The binder, a nanobody, covered a patch of a bacterial DsrE family protein made mostly of loops, where exposed nonpolar side chains lay among acidic ones. All structures and binding effects here were computed rather than measured, and they could be mistaken.

Target sequence: MPQFDRRAFLGTMALAGAAPIAATSAHAAVQSLQLADIKKEADTACVYHVDYGDHARFAQTLNNINNHYASYGADPFALQIVMVAHAGGIKFFLDNLNGTMWEKETLDPTLNEKIAALAKNGLKVYLCAYTFERNHVPKEKARDEAFIAFVPSGIATAGALQGKGFGYLKVG

Starting binder sequence: QVQLQESGGGLVQPGGSLRLSCAASGSVSGISKMGWYRQPPGKQREWVATIASDGTTFYADSVKGRFAISRDNAKNTVYLQMNDLKPEDTAVYYCNAKKDGTRSWGQGTQVTVSS

Here is the predicted structure of the unmutated complex.
């Protein structure tokens, strides 16, 4: 039963004798979503648009998102935040920059910790698949995190989410 | 319209446990989140815990590590397991559900933590 399924831990209870708990494969790749998969699920919803690769600007964006959650008591019924990243913004969500146009840059590992902390408040990150394709960045380089997913086009997603009642924010 | 019915409240000693239930009925298809709020005596209602439709759970800092939210989709029921209860957990606990941008609330169940 070599199927990929995040819920596929199954005890074998009908077999004779004691059987060990069989482990199944973990989720192997970042999921791809369509716009229809993204819904407004809180009283207030916002999309943060990240198309920049500047480290200081991205760090400020994370600080602003943190303050944003704090203003709503980190209540996921009250506030939903998503981030759409494309262009230079995708680099902050790669395992490493080797083999990319950014390979001579160094990512600040403390940003990964800040992103993960925001994900615990409900942050979802949507990466533009077209940006990966156009810049010859393999999708496998995206960090394999449950809060990260691909969308076909970052800018189209950011635009369409506003029609679904997401407020638009771009830091800087 | 979604209707919510809480149960499982009561009087418990400090350090004790209770399990709250919230059964959803009516037009339950499309509920995106369910969760718990509480209103302590003389204070504003405050958020406690949430479970999203994909199973992701969220907790207020004051209950993290002591409370666990879970869901039984077959029964359209959400549970709040409350362990290591403290006097400050005394409140009316309200179930909340979010569907199509609209919140639904239960009538509340009293939890009292006192020796």

Numbering runs sequentially along each chain, without an antibody scheme. The patch comprised the target's loop from Lys40 to Asp43, its loop from Gly73 to Ala78, and an edge around Asn121. The starting design was the first lead.

## Candidate 1: Thr50 to Ile

The binder's Thr50, in CDR2, rested against the target's Pro76 and Phe77. With Ile there, predicted binding dropped. Ile touched the same residues, and hydrogen bonds appeared from the binder's Trp47 to the target's Gly73 backbone and from the binder's Ser53 to the target's Glu41. These contacts did not explain the loss, though Ile may have been too bulky.

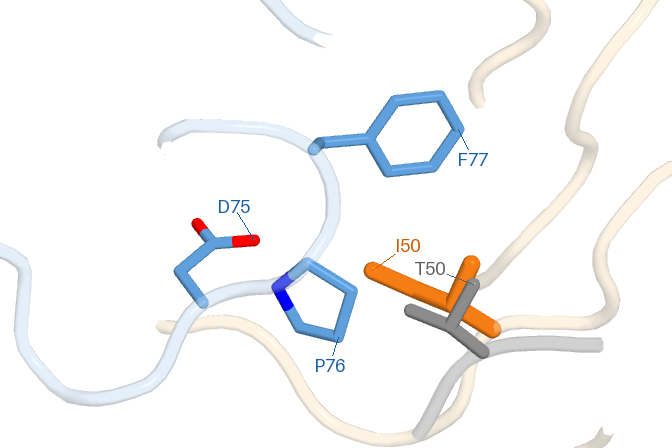
Thr50 to Ile beside Asp75, Pro76 and Phe77, with the old side chain gray, the new one orange and the target's residues blue. Dashes in these pictures mark polar contacts in a single prediction; the discussion ignores those that don't recur across predictions.

## Candidate 2: Gly35 to Pro

The binder's Gly35, in CDR1, only grazed the target's Phe77. The calculation placed the Pro variant far below the current lead. No reliable bound arrangement emerged. Proline adds a ring and removes a backbone hydrogen bond donor, so it may have crowded Phe77 or disturbed the binder's fold.

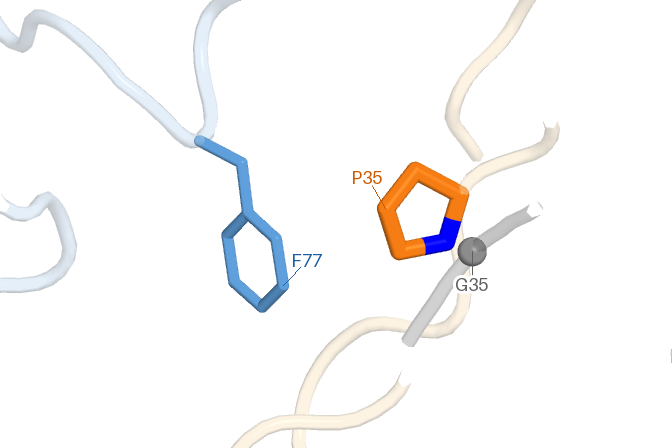
Gly35 to Pro, shown with the target's Phe77.

## Candidate 3: Lys33 to Thr

The binder's Lys33, in CDR1, made a salt bridge with the target's Glu41, hydrogen bonded to its backbone, and lay against Pro76 and Phe77. With Thr, the binder was expected to bind far less avidly than the current lead. The model could not place it with confidence. Thr was probably too short to span both target loops.

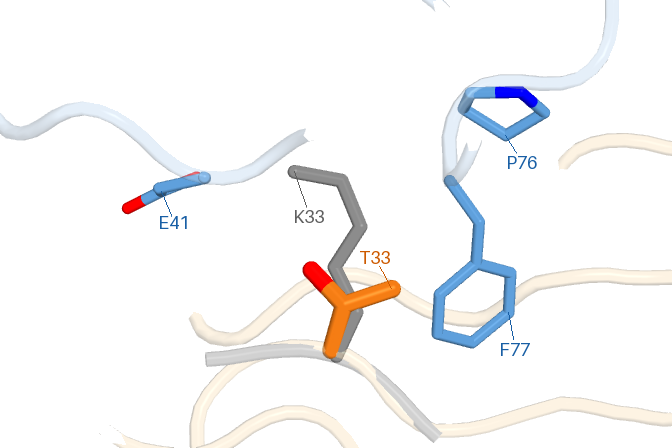
Lys33 to Thr, with the variant laid onto the earlier design's pose beside the target's Glu41, Pro76 and Phe77.

## Candidate 4: Lys98 to Arg

The binder's Lys98, in CDR3, lay along the target's Glu41, Ala42 and Phe77 and formed a salt bridge with Asp43. The Arg variant's modelled engagement with the target intensified, and it became the current lead. Arg kept those contacts and added hydrogen bonds to the backbone of Glu41 and Ala42. Its broader end may have fitted this loop more closely.

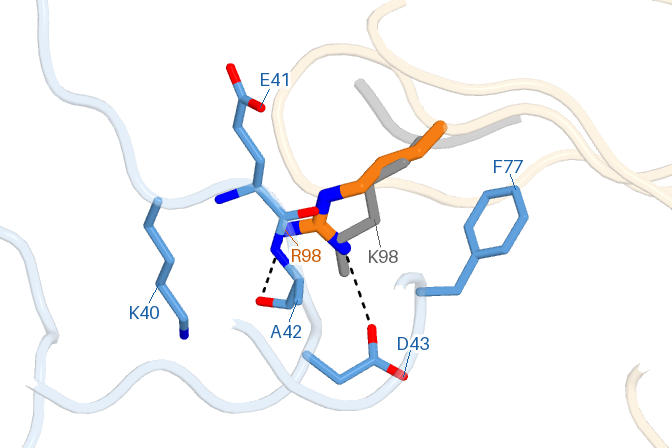
Lys98 to Arg beside the target's Lys40, Glu41, Ala42, Asp43 and Phe77.

## Candidate 5: Arg103 to Trp

The binder's Arg103, in CDR3, paired with the target's Asp43, leaned on Phe77 and hydrogen bonded to the Phe77 backbone. The Trp variant's predicted affinity sank far below that of the current lead. Its placement on the target was uncertain. Trp could offer nonpolar surface, but probably could not replace the charge and flexible reach of Arg.

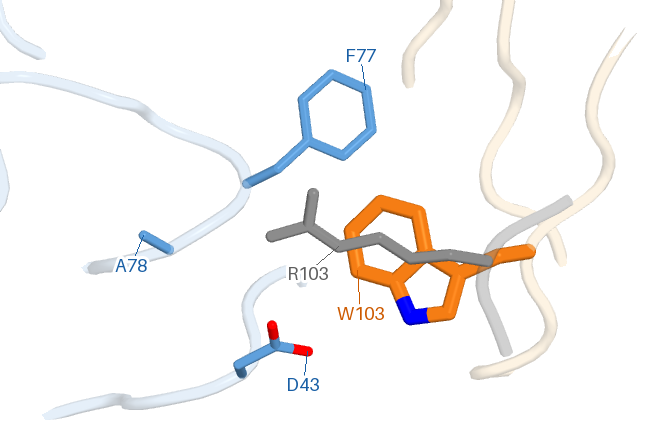
Arg103 to Trp near the target's Asp43, Phe77 and Ala78.

## Candidate 6: Asn96 to Pro

The binder's Asn96, in CDR3, sat against the target's Phe77. Given Pro, computed binding fell. Pro still touched Phe77, while the binder's Arg98 traded its hydrogen bond to the target's Ala42 backbone for one to the Phe77 backbone. Proline's constrained backbone may have bent the base of CDR3 unfavorably.

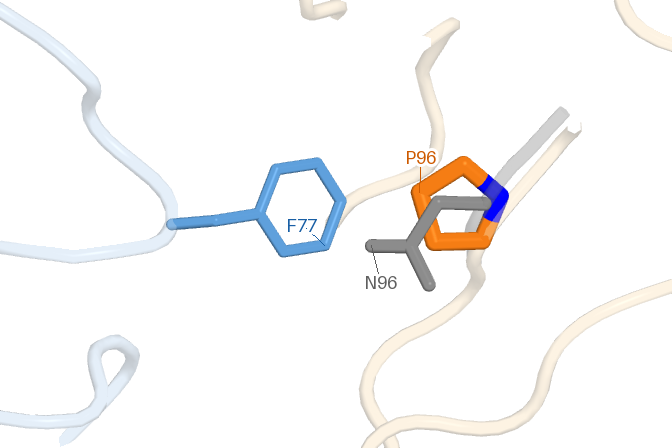
Asn96 to Pro, shown with the target's Phe77.

## Candidate 7: Thr50 to Lys

The binder's Thr50 still contacted the target's Pro76 and Phe77. Changing it to Lys put the candidate far below the current lead in the predictions. No dependable complex was obtained. A long, charged side chain probably suited these nonpolar rings poorly, and Ile had already suggested that room was limited.

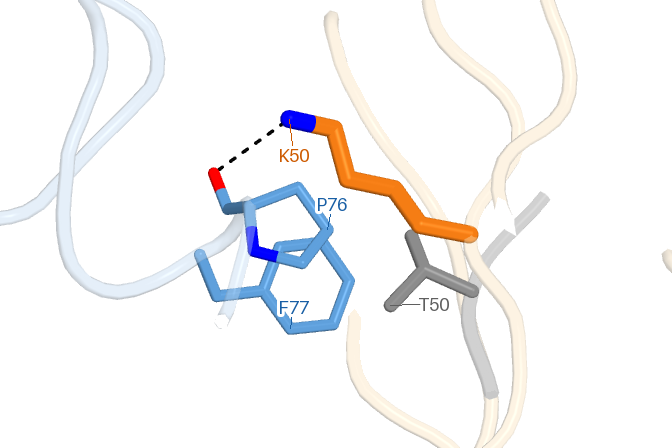
Thr50 to Lys beside the target's Pro76 and Phe77.

## Candidate 8: Lys33 to His

The binder's Lys33 linked the target's Glu41 with Pro76 and Phe77. With His, the binder was expected to hold the target less avidly than the current lead did. His touched Glu41 and Phe77 but lost the salt bridge, the backbone hydrogen bond and the Pro76 contact. The binder's Arg98 again switched a hydrogen bond from the target's Ala42 to Phe77. The shorter ring seemed to replace only part of lysine's reach.

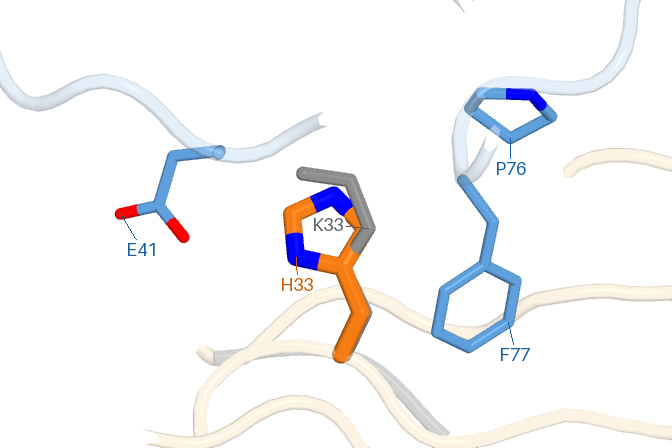
Lys33 to His near the target's Glu41, Pro76 and Phe77.

## Candidate 9: Lys33 to Arg

The binder's Lys33, with its salt bridge and backbone hydrogen bond to the target's Glu41, was next changed to Arg. Modelled engagement faded sharply. Arg kept the salt bridge and the Phe77 contact, but hydrogen bonded to the Pro76 backbone instead of that of Glu41.

The binder's Arg98 moved a backbone hydrogen bond from the target's Glu41 to Lys40, and the binder's Ser53 and Asp54 gained polar contacts with the target's Glu41 and Lys124, respectively. The contacts did not account for so large a loss. Together with Thr and His, the result suggested that lysine's slender shape mattered beyond its charge.

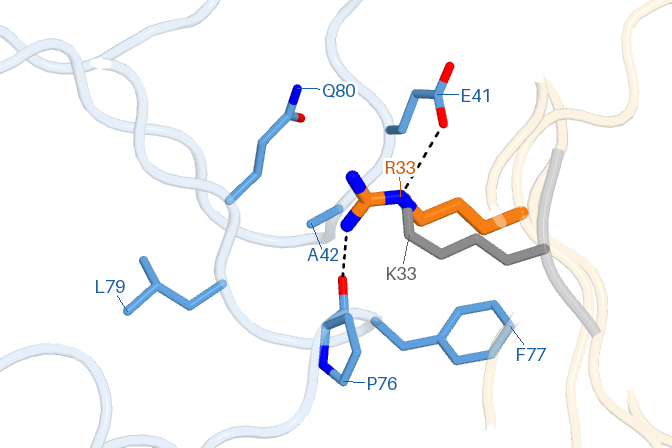
Lys33 to Arg among the target's Glu41, Ala42, Pro76, Phe77, Leu79 and Gln80.

## Candidate 10: Asn96 to Ile

The binder's Asn96 presented a polar amide to the target's Phe77. The Ile variant's predicted affinity rose above that of the current lead, and the edit was carried forward. Ile also touched Phe77, although the binder's Lys33 lost its salt bridge with the target's Glu41. A hydrocarbon side chain probably suited the aromatic ring better, and Ile supplied one without proline's backbone constraint.

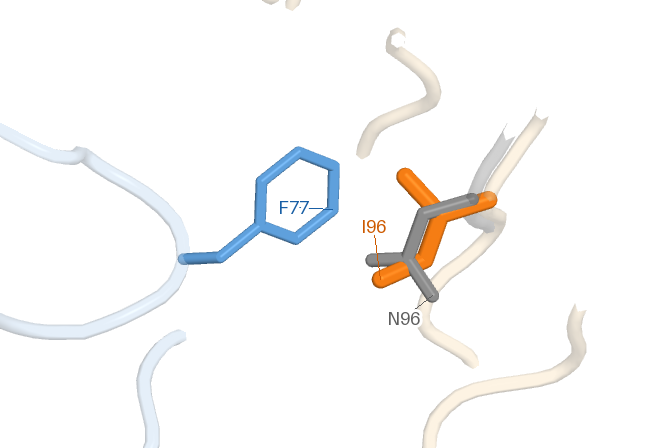
Asn96 to Ile, shown with the target's Phe77.

## Candidate 11: Arg98 to Met

The binder's Arg98 touched the target's Glu41, Ala42 and Phe77, with backbone hydrogen bonds to the first two and a salt bridge to Asp43. It also lay near the target's positively charged Lys40. With Met, computed binding rose, making this candidate the current lead.

Met gave up the polar bonds but still lay along Glu41, Ala42 and Phe77. The binder's Gly101 gained a backbone-to-backbone hydrogen bond with the target's Lys40, while the binder's Trp47 and Arg103 settled against the target's Phe77 and Asp43, respectively. Removing repulsion with Lys40 may have let CDR3 fit more closely.

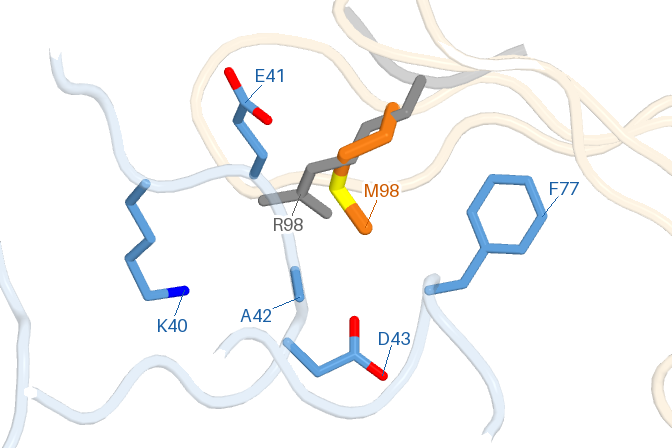
Arg98 to Met beside the target's Lys40, Glu41, Ala42, Asp43 and Phe77.

## Candidate 12: Gly101 to Phe

The binder's Gly101, in CDR3, hydrogen bonded to the target's Lys40, backbone to backbone. The calculation put the Phe variant far below the current lead. Phe touched Lys40 without that bond, and the binder shifted. Its Lys33 regained the salt bridge to the target's Glu41 but lost a hydrogen bond to the Pro76 backbone. Its Met98 left the target's Glu41, and its Arg103 loosened against Asp43. The close backbone approach probably depended on glycine's small size or flexibility.

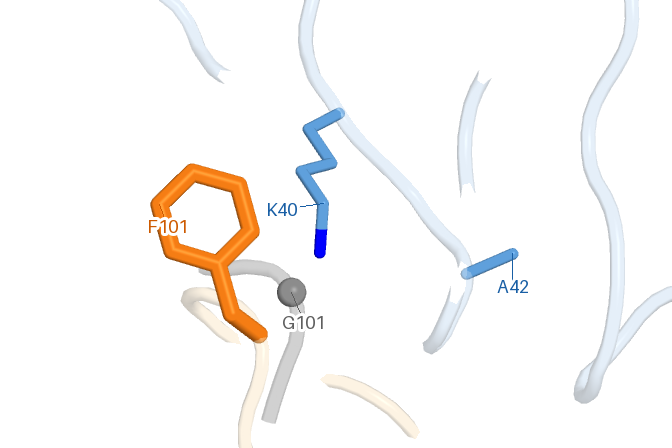
Gly101 to Phe near the target's Lys40 and Ala42.

## Candidate 13: Asp100 to Glu

The binder's Asp100, in CDR3, only brushed the target's Lys40. With Glu, the binder was expected to bind about as avidly as the current lead, which stayed in place. Glu's contact was equally marginal, so the extra length apparently achieved little at this edge of the interface.

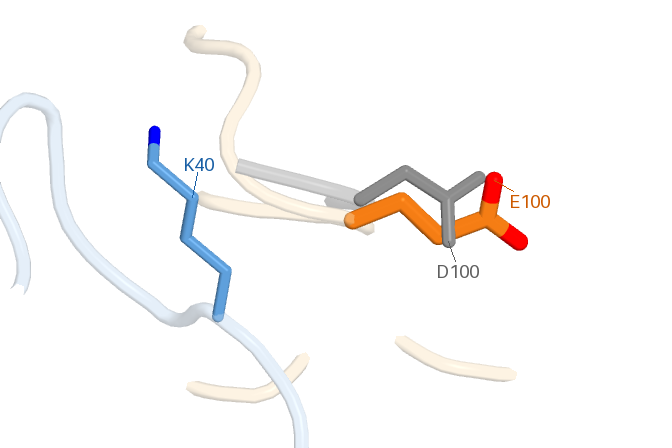
Asp100 to Glu, shown with the target's Lys40.

## Candidate 14: Ile96 to Val

The binder's Ile96 rested on the target's Phe77. With Val, modelled engagement remained about steady, and Ile was retained. Val still reached Phe77, though the binder's Arg103 sat less snugly against the target's Asp43. Either branched, nonpolar side chain seemed sufficient here.

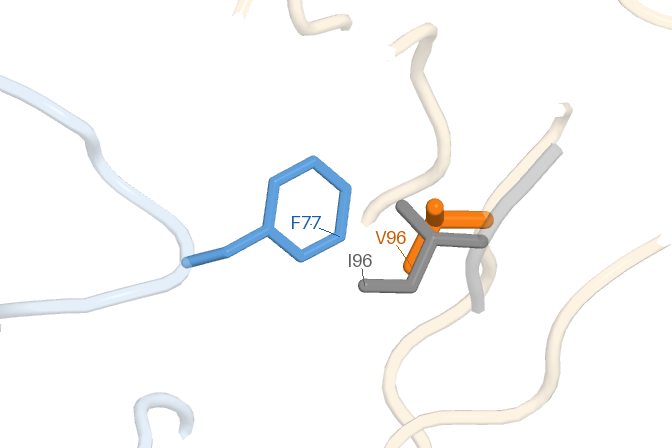
Ile96 to Val, shown with the target's Phe77.

## Candidate 15: Phe58 to Gly

The binder's Phe58, in CDR2, covered the target's Pro76, Lys120, Asn121 and Gly122. The Gly variant's predicted affinity fell far below that of the current lead. Gly made no lasting contact, and the binder's Lys33 and Arg103 lost close packing with the target's Pro76 and Asp43, respectively. The ring probably both buried surface and steadied the wider interface.

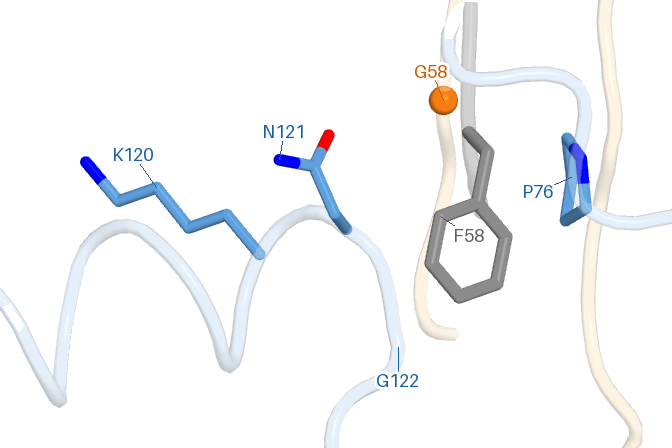
Phe58 to Gly near the target's Pro76, Lys120, Asn121 and Gly122.

## Candidate 16: Thr50 to Trp

The binder's Thr50 lay against the target's Pro76 and Phe77. Given Trp, computed binding dropped steeply. Trp touched both residues, but the binder moved. Its Lys33 and Phe58 came away from the target's Pro76, and its Trp47 from Phe77. New contacts from the binder's Tyr37 to the target's Asp75 and from Trp47 to the target's Ala74 backbone did not compensate. As with Ile and Lys, a larger side chain seemed to fit poorly.

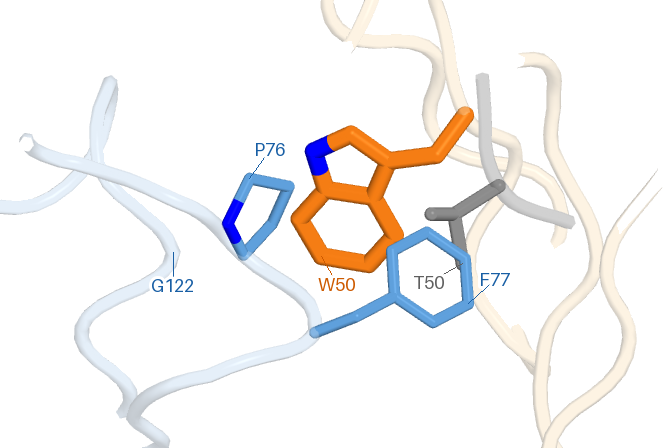
Thr50 to Trp beside the target's Pro76, Phe77 and Gly122.

## The resulting design

The best design was candidate 11, which differed from the start by Asn96 to Ile and Lys98 to Met, the latter reached through Arg. It was predicted to bind far better than the start, with a confidently modelled interface.

Final binder sequence: QVQLQESGGGLVQPGGSLRLSCAASGSVSGISKMGWYRQPPGKQREWVATIASDGTTFYADSVKGRFAISRDNAKNTVYLQMNDLKPEDTAVYYCIAMKDGTRSWGQGTQVTVSS

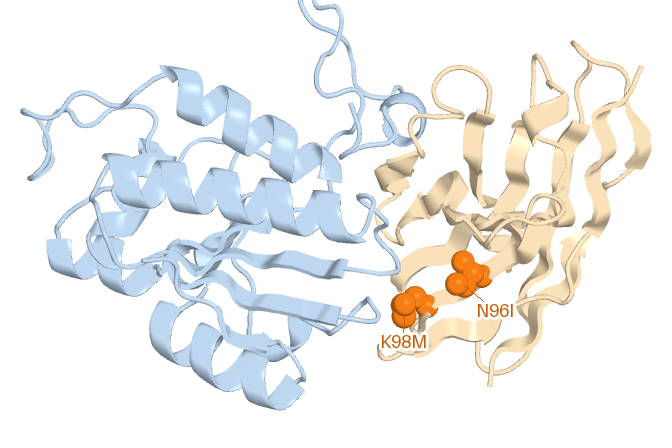
The whole final complex, with the target pale blue, the binder pale orange and the side chains that differ from the start as orange spheres.

## What the predictions favored

The interface centered on the target's Pro76 and Phe77. Around them, the predictions favored a binder with branched, nonpolar Ile or Val at 96, neutral Met at 98, compact Thr at 50, slender Lys at 33 and the ring of Phe at 58. The framework's Trp47 and Tyr37 also touched Phe77 but were never edited.

Around this core, the predictions favored keeping the binder's Arg103 paired with the target's Asp43 and the binder's Gly101 against the target's Lys40 backbone. The binder's position 100 accepted either Asp or Glu. Salt bridges were a poor guide on their own, since those at the binder's positions 33 and 98 disappeared as predicted binding improved.

In the binder, the predictions argued against larger side chains at 50 or 101, proline at 35 or 96, and removal of the ring at 58. They also disfavored Trp at 103, any of Thr, His or Arg at 33, and, relative to Met, a positive side chain at 98 near the target's Lys40.